Design review of a nanobody against a Salmonella cytoplasmic protein

The site on this Salmonella cytoplasmic protein asks a binder to cover greasy and polar groups together. Its strands and neighbouring loops expose phenylalanine, tyrosine and methionine side chains alongside threonines and glutamates. Burying the first group is generally favourable, while burying the second is costly unless the binder replaces the hydrogen bonds that water supplies. All structures and binding effects here come from computational prediction, not experiment.

Target sequence: MEEVNSEFTIVVESDLDKYELIDFLSQGIPDIIKVNSLYLRYENTMITIERNYDWNPKLINVNDGWLYYKYELTVFSMENTSYEYQYELANKIMNALREAGYLAESIW

Starting nanobody: QLQLVESGGGLVQAGGSMRLSCAASRNIRVMLVGWHRQAPGKQRELVAKILLRRASYADSVKGRFTISRDNTKNTVYLQMNSLKVEDTAVYYCAAHDFFLDQDYWGQGTQVTVSS

Predicted complex (target, then binder):
Amino acid sequence: MEEVNSEFTIVVESDLDKYELIDFLSQGIPDIIKVNSLYLRYENTMITIERNYDWNPKLINVNDGWLYYKYELTVFSMENTSYEYQYELANKIMNALREAGYLAESIW
Amino acid sequence: QLQLVESGGGLVQAGGSMRLSCAASRNIRVMLVGWHRQAPGKQRELVAKILLRRASYADSVKGRFTISRDNTKNTVYLQMNSLKVEDTAVYYCAAHDFFLDQDYWGQGTQVTVSS
Repeated sequence: MEEVNSEFTIVVESDLDKYELIDFLSQGIPDIIKVNSLYLRYENTMITIERNYDWNPKLINVNDGWLYYKYELTVFSMENTSYEYQYELANKIMNALREAGYLAESIW
Repeated sequence: QLQLVESGGGLVQAGGSMRLSCAASRNIRVMLVGWHRQAPGKQRELVAKILLRRASYADSVKGRFTISRDNTKNTVYLQMNSLKVEDTAVYYCAAHDFFLDQDYWGQGTQVTVSS
């Protein structure tokens, strides 16, 4: 059951290491900033980045290949936000990633 | 301030099971909550952590330990099965509040696994 409180996941396949991906997002999306070199913040929303334990580069192009992408971005807010707010933030992140040529999917 | 109180520790025979609880004094839904352990003479190590719906585990406990949460009770659990003597340690609950950039620690609960 999906939690209502402003949470979604973006999965990303990228050759960047974790720190390069953090820098890419903070530099490529207005108002996203780095926090302690470990995670990102957009207003009252946090973005954390973890390696996907199931990463498998041989499977990224199969049906449901997003299950095997290298990184999982967990995006969450302290307080409730509207669906439209979440959708707009997801699109900002997704557009930046896809424009750079990375495979990305949002998971709700 | 957030207070964390661990409970459920004690003495258990190898092969047995035990569940630890970490009760928080306020809502911890959006915090990274983890269990750490420290055996005598060793460095404290992360055992399991949970953020929202995602849990992860140290290799030494995968398949034997399960972290879970009940947000209605502000409580995080560590279910420990197939316990081994090397699991003997003081287990600490820790939480990280991302928005305040603050870490909170419980005082720990002793788990002793006898052969």

Numbering is sequential along each chain and follows no antibody scheme. In the starting model, binder Val30 in CDR1, Leu51 and Leu52 in CDR2, and Phe98 and Phe99 in CDR3 gather around target Phe76. Binder Lys49, Arg53 and Arg54 form salt bridges with target Glu50, Glu7 and Glu72, respectively. Each mutant is built on and compared with the reference, meaning the best design so far.

1. Predicted consequence of L51H in CDR2: strengthened binding. Histidine lies against target Phe76 as leucine did, and binder Arg29 gains a salt bridge to target Glu7. A polar ring may suit this mixed surface, though the benefit could be indirect. This mutant becomes the reference.

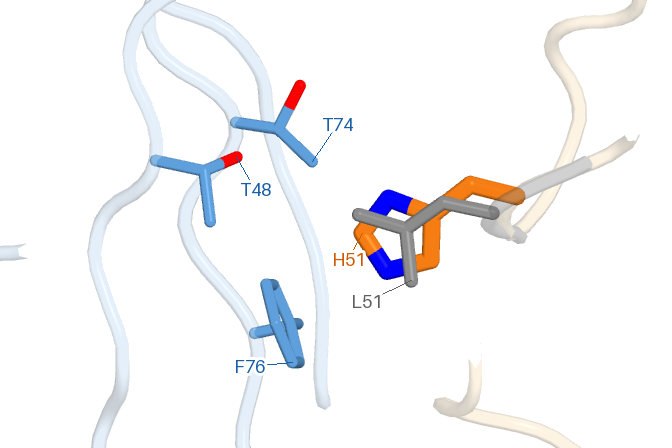
L51H, with the old side chain in gray, the new one in orange, and target Thr48, Thr74 and Phe76 in blue. Here and below, any dashes link polar atoms that lie close in one sampled model; only those that persist from model to model count as bonds in the text.

2. F98Y with D101S, both in CDR3, yields a binder predicted to grip the target less firmly than the reference. Binder Phe98 had rested on target Tyr39, Met46, Thr48 and Phe76, while binder Asp101 only grazed target Asn36. The mutant cannot be placed reliably, and this pairing does not separate the two effects. Neither edit is kept.

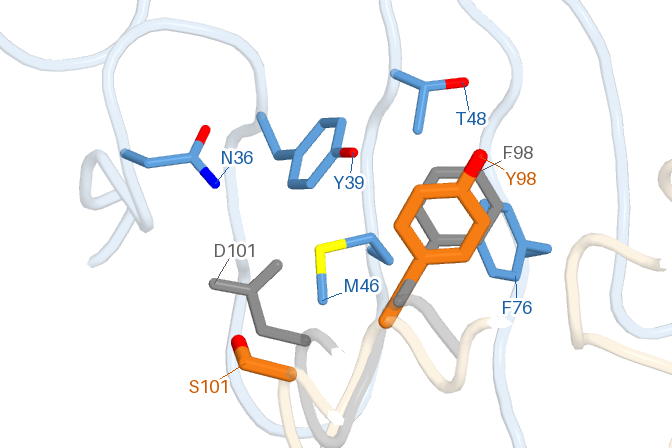
F98Y and D101S beside target Asn36, Tyr39, Met46, Thr48 and Phe76.

3. Once F98Y alone is in the sequence, affinity is expected to be about unchanged. Tyrosine covers the same target residues as phenylalanine, and its hydroxyl finds no partner in this pose. The previous loss therefore seems to stem from D101S or the combination. The reference stays as it is.

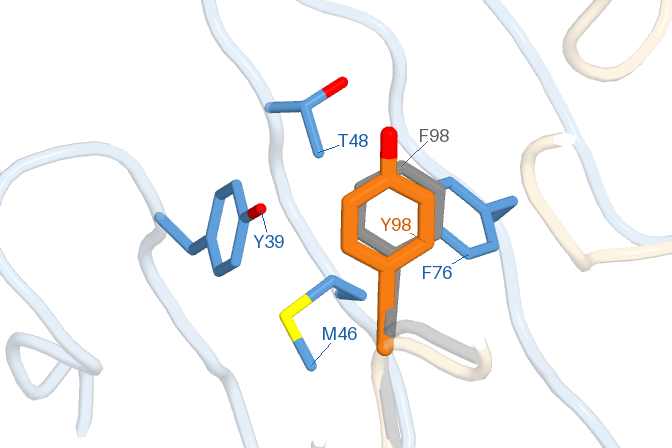
F98Y against target Tyr39, Met46, Thr48 and Phe76.

4. Binding is modelled for R54Y in CDR2 with H96L and F99L in CDR3, and the result is a large loss relative to the reference. Binder Arg54 had paired with target Glu72, His96 had hydrogen-bonded to target Tyr39, and Phe99 had covered target Met46, Phe76, Ser77 and Met78. Removing a charge, a hydrogen-bonding group or an aromatic ring could each be costly. No dependable pose emerges, and the edits are dropped.

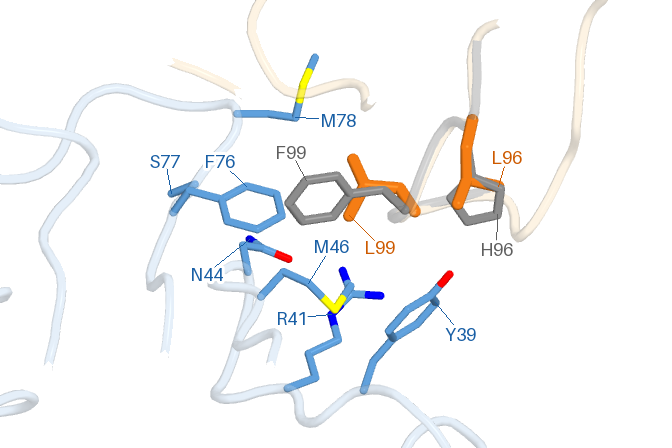
F99L and H96L, laid onto the reference pose, near target Tyr39, Met46, Phe76 and Met78.

5. Predicted consequence of V30Y in CDR1: greatly weakened binding. Valine had nestled against target Phe76 and Met78, and the mutant has no settled position. The much larger ring may be hard to accommodate with the surrounding loops as they stand, so the reference is retained.

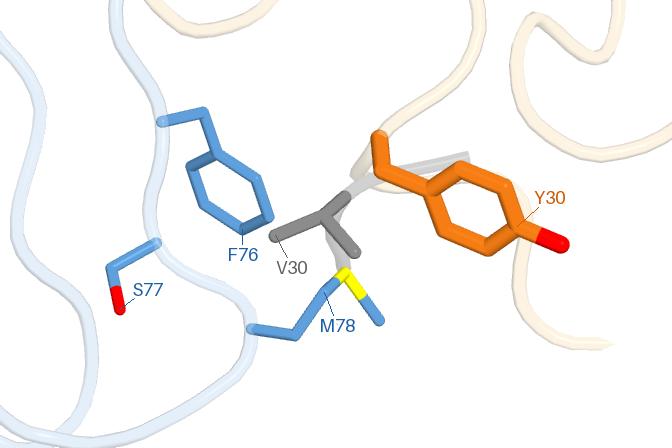
V30Y next to target Phe76, Ser77 and Met78.

6. V30Y with F98Y yields a binder expected to hold the target far less firmly than the reference. Both original side chains met target Phe76, and where the tyrosines would sit is uncertain. Since F98Y alone was neutral, V30Y is the likelier cause in this background. The pair is set aside.

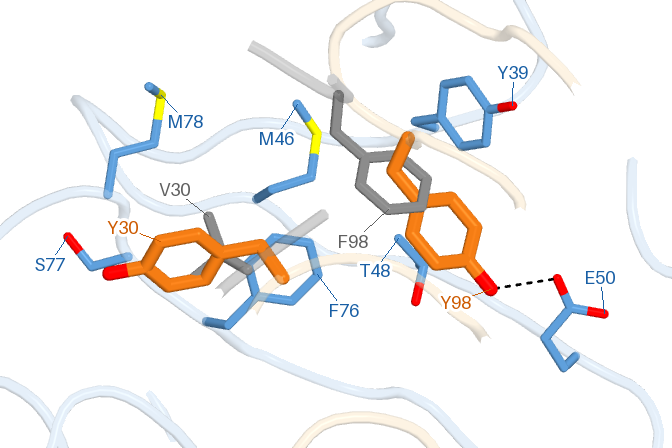
F98Y and V30Y with target Tyr39, Met46, Glu50, Phe76 and Met78.

7. With V30N, H51L and L100D in the sequence, one in each CDR, predicted affinity is much lower. The edits put a polar amide where valine met target Phe76 and Met78, undo the earlier histidine substitution, and add charge at a position with no stable target contact. The modelled complex is too uncertain to apportion blame, and none is kept.

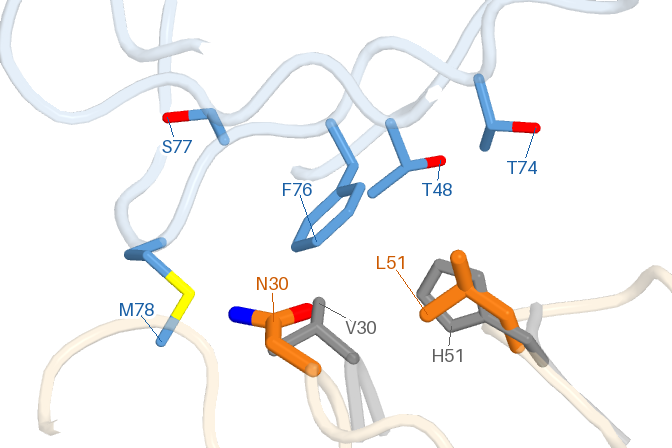
H51L and V30N near target Thr48, Thr74, Phe76 and Met78.

8. Binding is computed for V30N alone, and the result is a loss, so the reference stands. No clear pose is found, but asparagine is probably a poorer partner than valine for the nonpolar side chains of target Phe76 and Met78. The loss is smaller than in mutant 7, suggesting that the other edits there added to the damage.

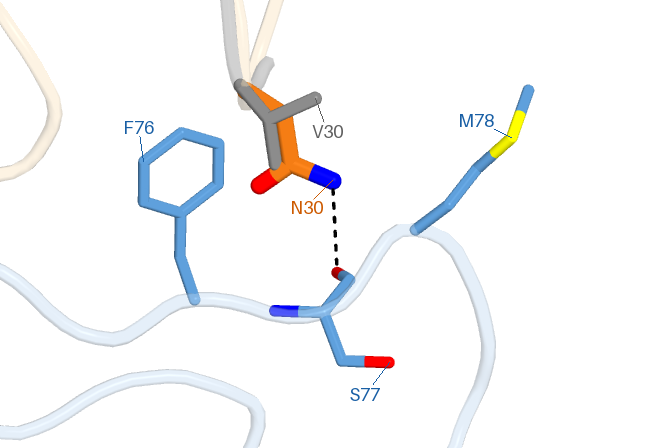
V30N beside target Phe76, Ser77 and Met78.

9. Predicted consequence of R53Y in CDR2 with F98V and F99Y in CDR3: much weaker binding. Binder Arg53 had formed a salt bridge with target Glu7, and both phenylalanines had pressed on target Met46 and Phe76. Losing the charge and shrinking binder residue 98 are plausible causes, but neither is isolated and the pose is unresolved. The edits are discarded.

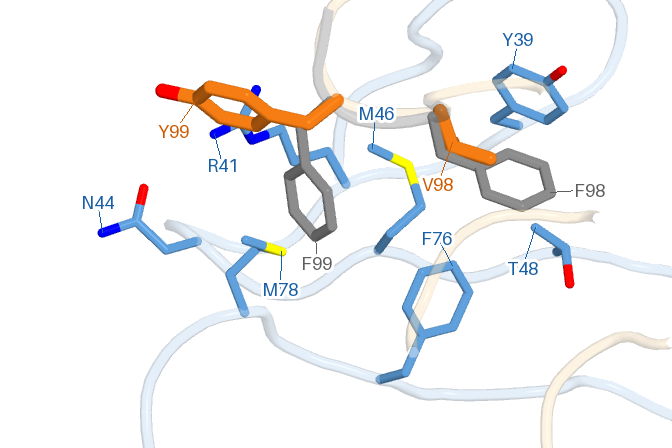
F99Y and F98V, superimposed on the reference pose, with target Tyr39, Met46, Thr48, Phe76 and Met78.

10. F98L yields a binder predicted to grip far less firmly, and it is not adopted. Phenylalanine had spanned target Tyr39, Met46, Thr48 and Phe76, whereas the leucine mutant finds no convincing fit. Leucine is also hydrophobic, so the position appears to need the breadth and flatness of an aromatic ring.

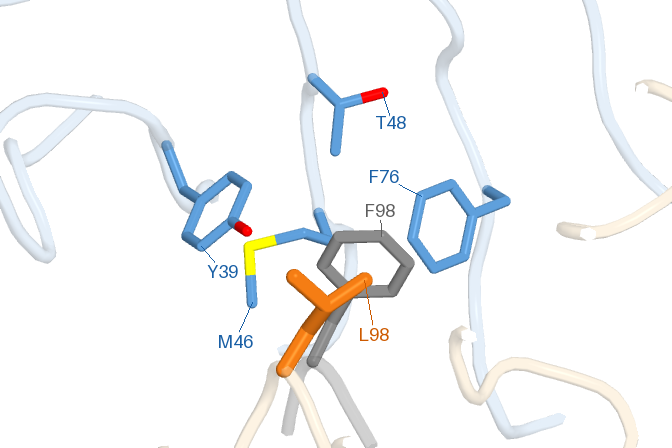
F98L facing target Tyr39, Met46, Thr48 and Phe76.

11. Once R29L is in CDR1, affinity is expected to be lower. Arginine had made a salt bridge to target Glu7 and hydrogen bonds to target Ser6 and the backbone of target Ser77. A leucine side chain can supply none of these, which probably explains the loss, although its placement is unclear. Arginine stays.

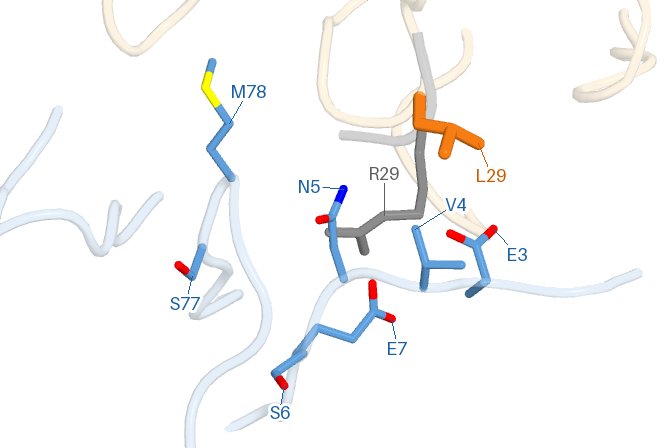
R29L near target Ser6, Glu7, Ser77 and Met78.

12. Binding is modelled for R29Y with F98L, and the result is a large loss. The mutant gives up both the charge that faced target Glu7 and the ring that covered target Met46 and Phe76, and it has no reliable pose. F98L alone was already very damaging, so little can be learned about R29Y. Both are dropped.

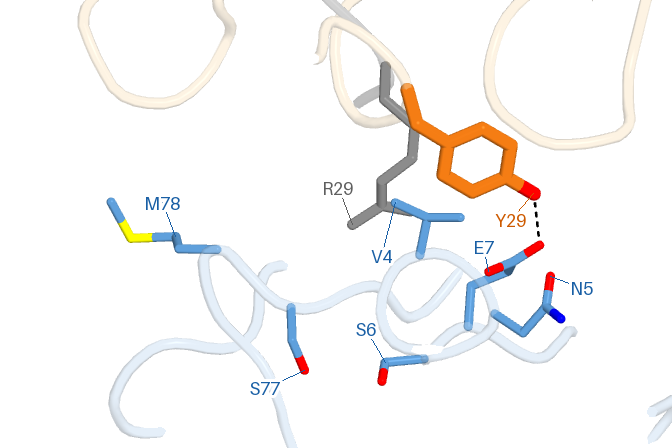
R29Y alongside target Ser6, Glu7, Ser77 and Met78.

13. Predicted consequence of V30N, H51L and L100E: weakened binding, leaving the reference in place. As in mutant 7, two binder neighbours of target Phe76 change and the pose is undetermined. The loss is milder with glutamate than with aspartate at binder position 100, a difference the contacts do not explain.

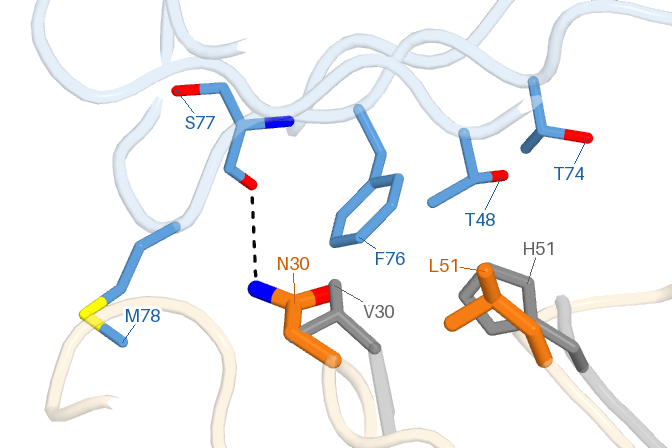
V30N and H51L with target Thr48, Thr74, Phe76 and Met78.

14. H51L with F98L yields a binder computed to hold less firmly than the reference, and neither edit is kept. Two rings that touched target Phe76 become leucines, presumably at a cost in packing. With no trustworthy pose, it is unclear why the pair does less harm than F98L alone.

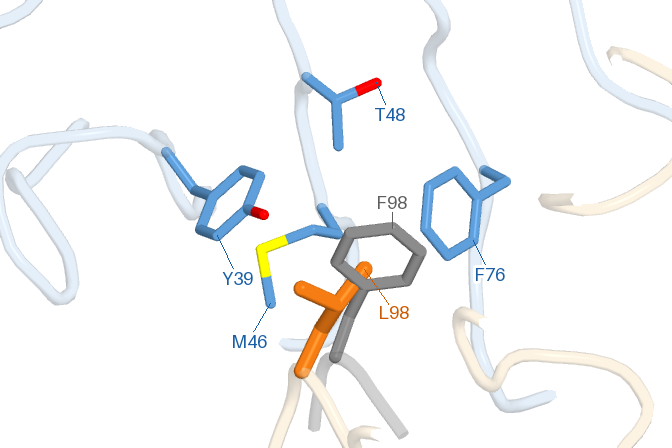
F98L among target Tyr39, Met46, Thr48 and Phe76.

15. Once L52G is in CDR2, predicted affinity is higher. Leucine had leaned on target Glu7 and Phe76, while glycine only brushes these and target Thr74, and the binder shifts. Binder Val30 now reaches target Met46, His51 meets target Thr48, and Arg29 moves its hydrogen bond with target Ser6 to that residue's backbone. Binder Arg53 loses its salt bridge to target Glu7, and Phe98 leaves target Tyr39. Less bulk or a more flexible backbone may let the loops seat better overall. This mutant becomes the reference.

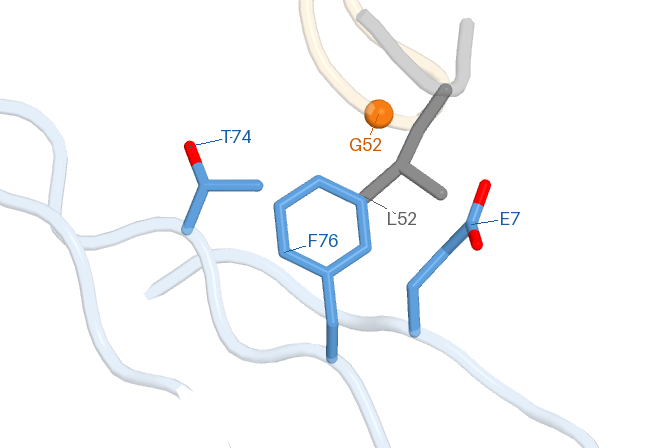
L52G beside target Glu7, Thr74 and Phe76.

16. Binding is computed for V30Y and M31A in CDR1 with F98Y in CDR3, and the result is a gain over the reference. Binder Tyr30 keeps valine's contacts with target Met46, Phe76 and Met78. Binder Tyr98 retains the packing against target Leu38, Met46 and Thr48 and adds a hydrogen bond to target Glu50. Binder residue 31 has no lasting contact before or after. Elsewhere, binder Arg53 regains target Glu7, while Arg29 loses its hydrogen bonds to the target backbone. The same tyrosines fared very badly in mutant 6, so L52G, M31A or both probably allow them to fit. All three edits are carried forward.

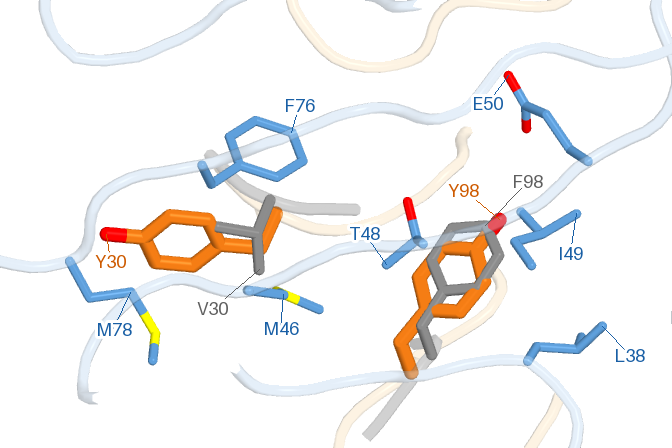
F98Y and V30Y against target Leu38, Met46, Thr48, Glu50, Phe76 and Met78.

17. Predicted consequence of L32Y in CDR1 with L100E in CDR3: stronger binding. Binder Tyr32 lies against target Glu50 as leucine did, and binder residue 100 still has no regular partner. The gain may come from rearranged polar contacts. Binder His51 trades a hydrogen bond with target Glu50 for one with target Thr48, Lys49 trades the backbone of target Arg51 for a salt bridge to target Glu72, and Ser56 gains a hydrogen bond to target Asp54. Neither edit can be credited alone, and both enter the reference.

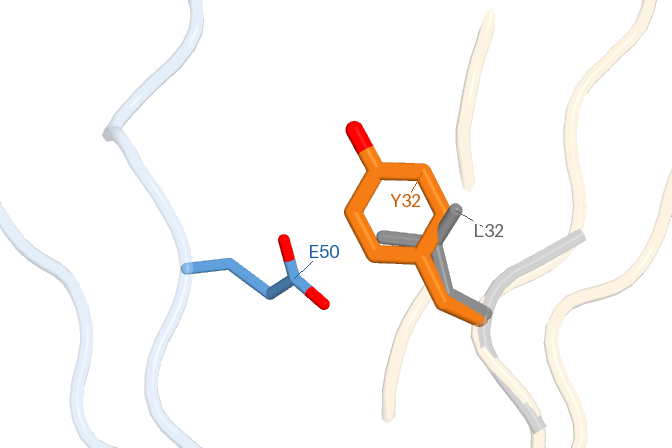
L32Y next to target Glu50.

18. H51L with Y98F yields a binder predicted to grip far less firmly than the reference. Binder His51 had hydrogen-bonded to target Thr48, and Tyr98 to target Glu50. The replacements keep similar bulk but cannot make those bonds, which suggests that polarity now matters at one or both positions. The mutant's pose is uncertain, and the reference stands.

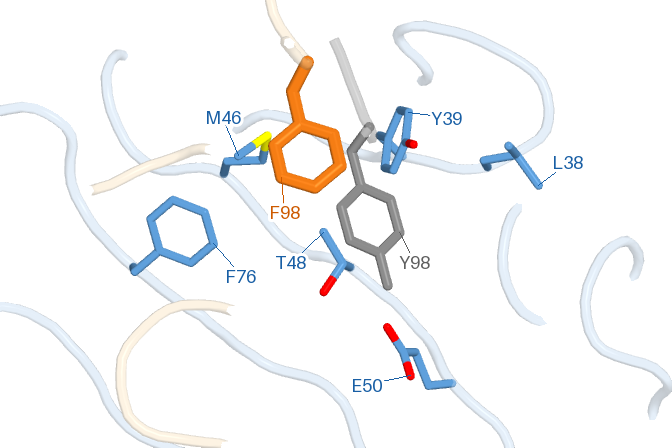
Y98F with target Leu38, Tyr39, Met46, Thr48 and Glu50.

19. Once Y30K and Y98V are in the sequence, affinity is expected to be much lower. Lysine brings a charge where tyrosine covered target Met46, Phe76 and Met78. Valine lacks the ring that lay across target Leu38, Tyr39 and Met46 and the hydroxyl that could reach target Glu50. Either may account for the loss, no credible pose remains, and the edits are discarded.

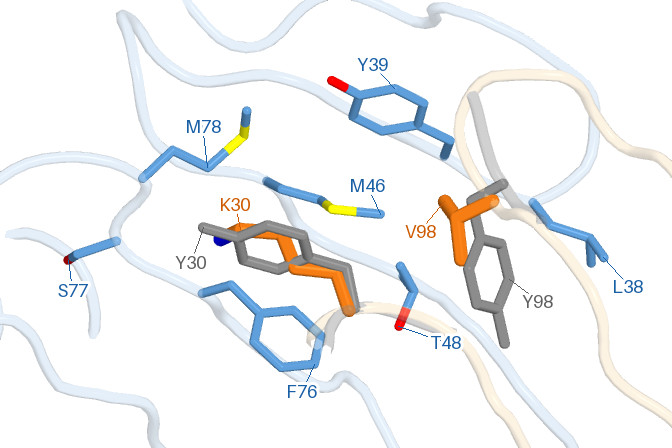
Y98V and Y30K, overlaid on the reference pose, with target Leu38, Tyr39, Met46, Phe76 and Met78.

The best design overall is mutant 17, which carries V30Y, M31A, L32Y, L51H, L52G, F98Y and L100E. It is predicted to bind far better than the starting nanobody, and its interface is modelled with confidence.

Final sequence: QLQLVESGGGLVQAGGSMRLSCAASRNIRYAYVGWHRQAPGKQRELVAKIHGRRASYADSVKGRFTISRDNTKNTVYLQMNSLKVEDTAVYYCAAHDYFEDQDYWGQGTQVTVSS

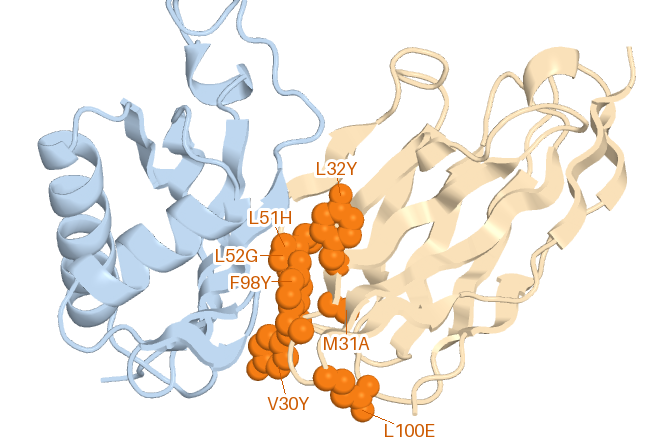
The whole final complex, with the target in pale blue, the binder in pale orange and the side chains that differ from the start as orange spheres.

The predictions favor aromatic cover over the target's nonpolar patch. Binder Tyr30 and Phe99 share target Met46 and Met78, while binder His51 and Tyr98 combine ring packing with hydrogen bonds to target Thr48 and Glu50, respectively. Glycine is preferred to leucine at binder position 52. Around this core, the favored design sets binder Arg29 and Arg53 against target Glu7, Lys49 and Arg54 against target Glu72, and framework Lys62 against target Asp54. Binder Leu46, Ser56 and Ala58 add contact with target Tyr53. Of the binder's basic residues, only Arg29 is tested alone.

The predictions disfavor an aliphatic side chain at binder position 98, removal of the arginine at 29, asparagine and possibly lysine at 30, and stripping the polar groups from 51 and 98 together. They favor tyrosine at binder position 30 only in designs that also have Gly52, Ala31 and Tyr98, so those residues are best kept as a set.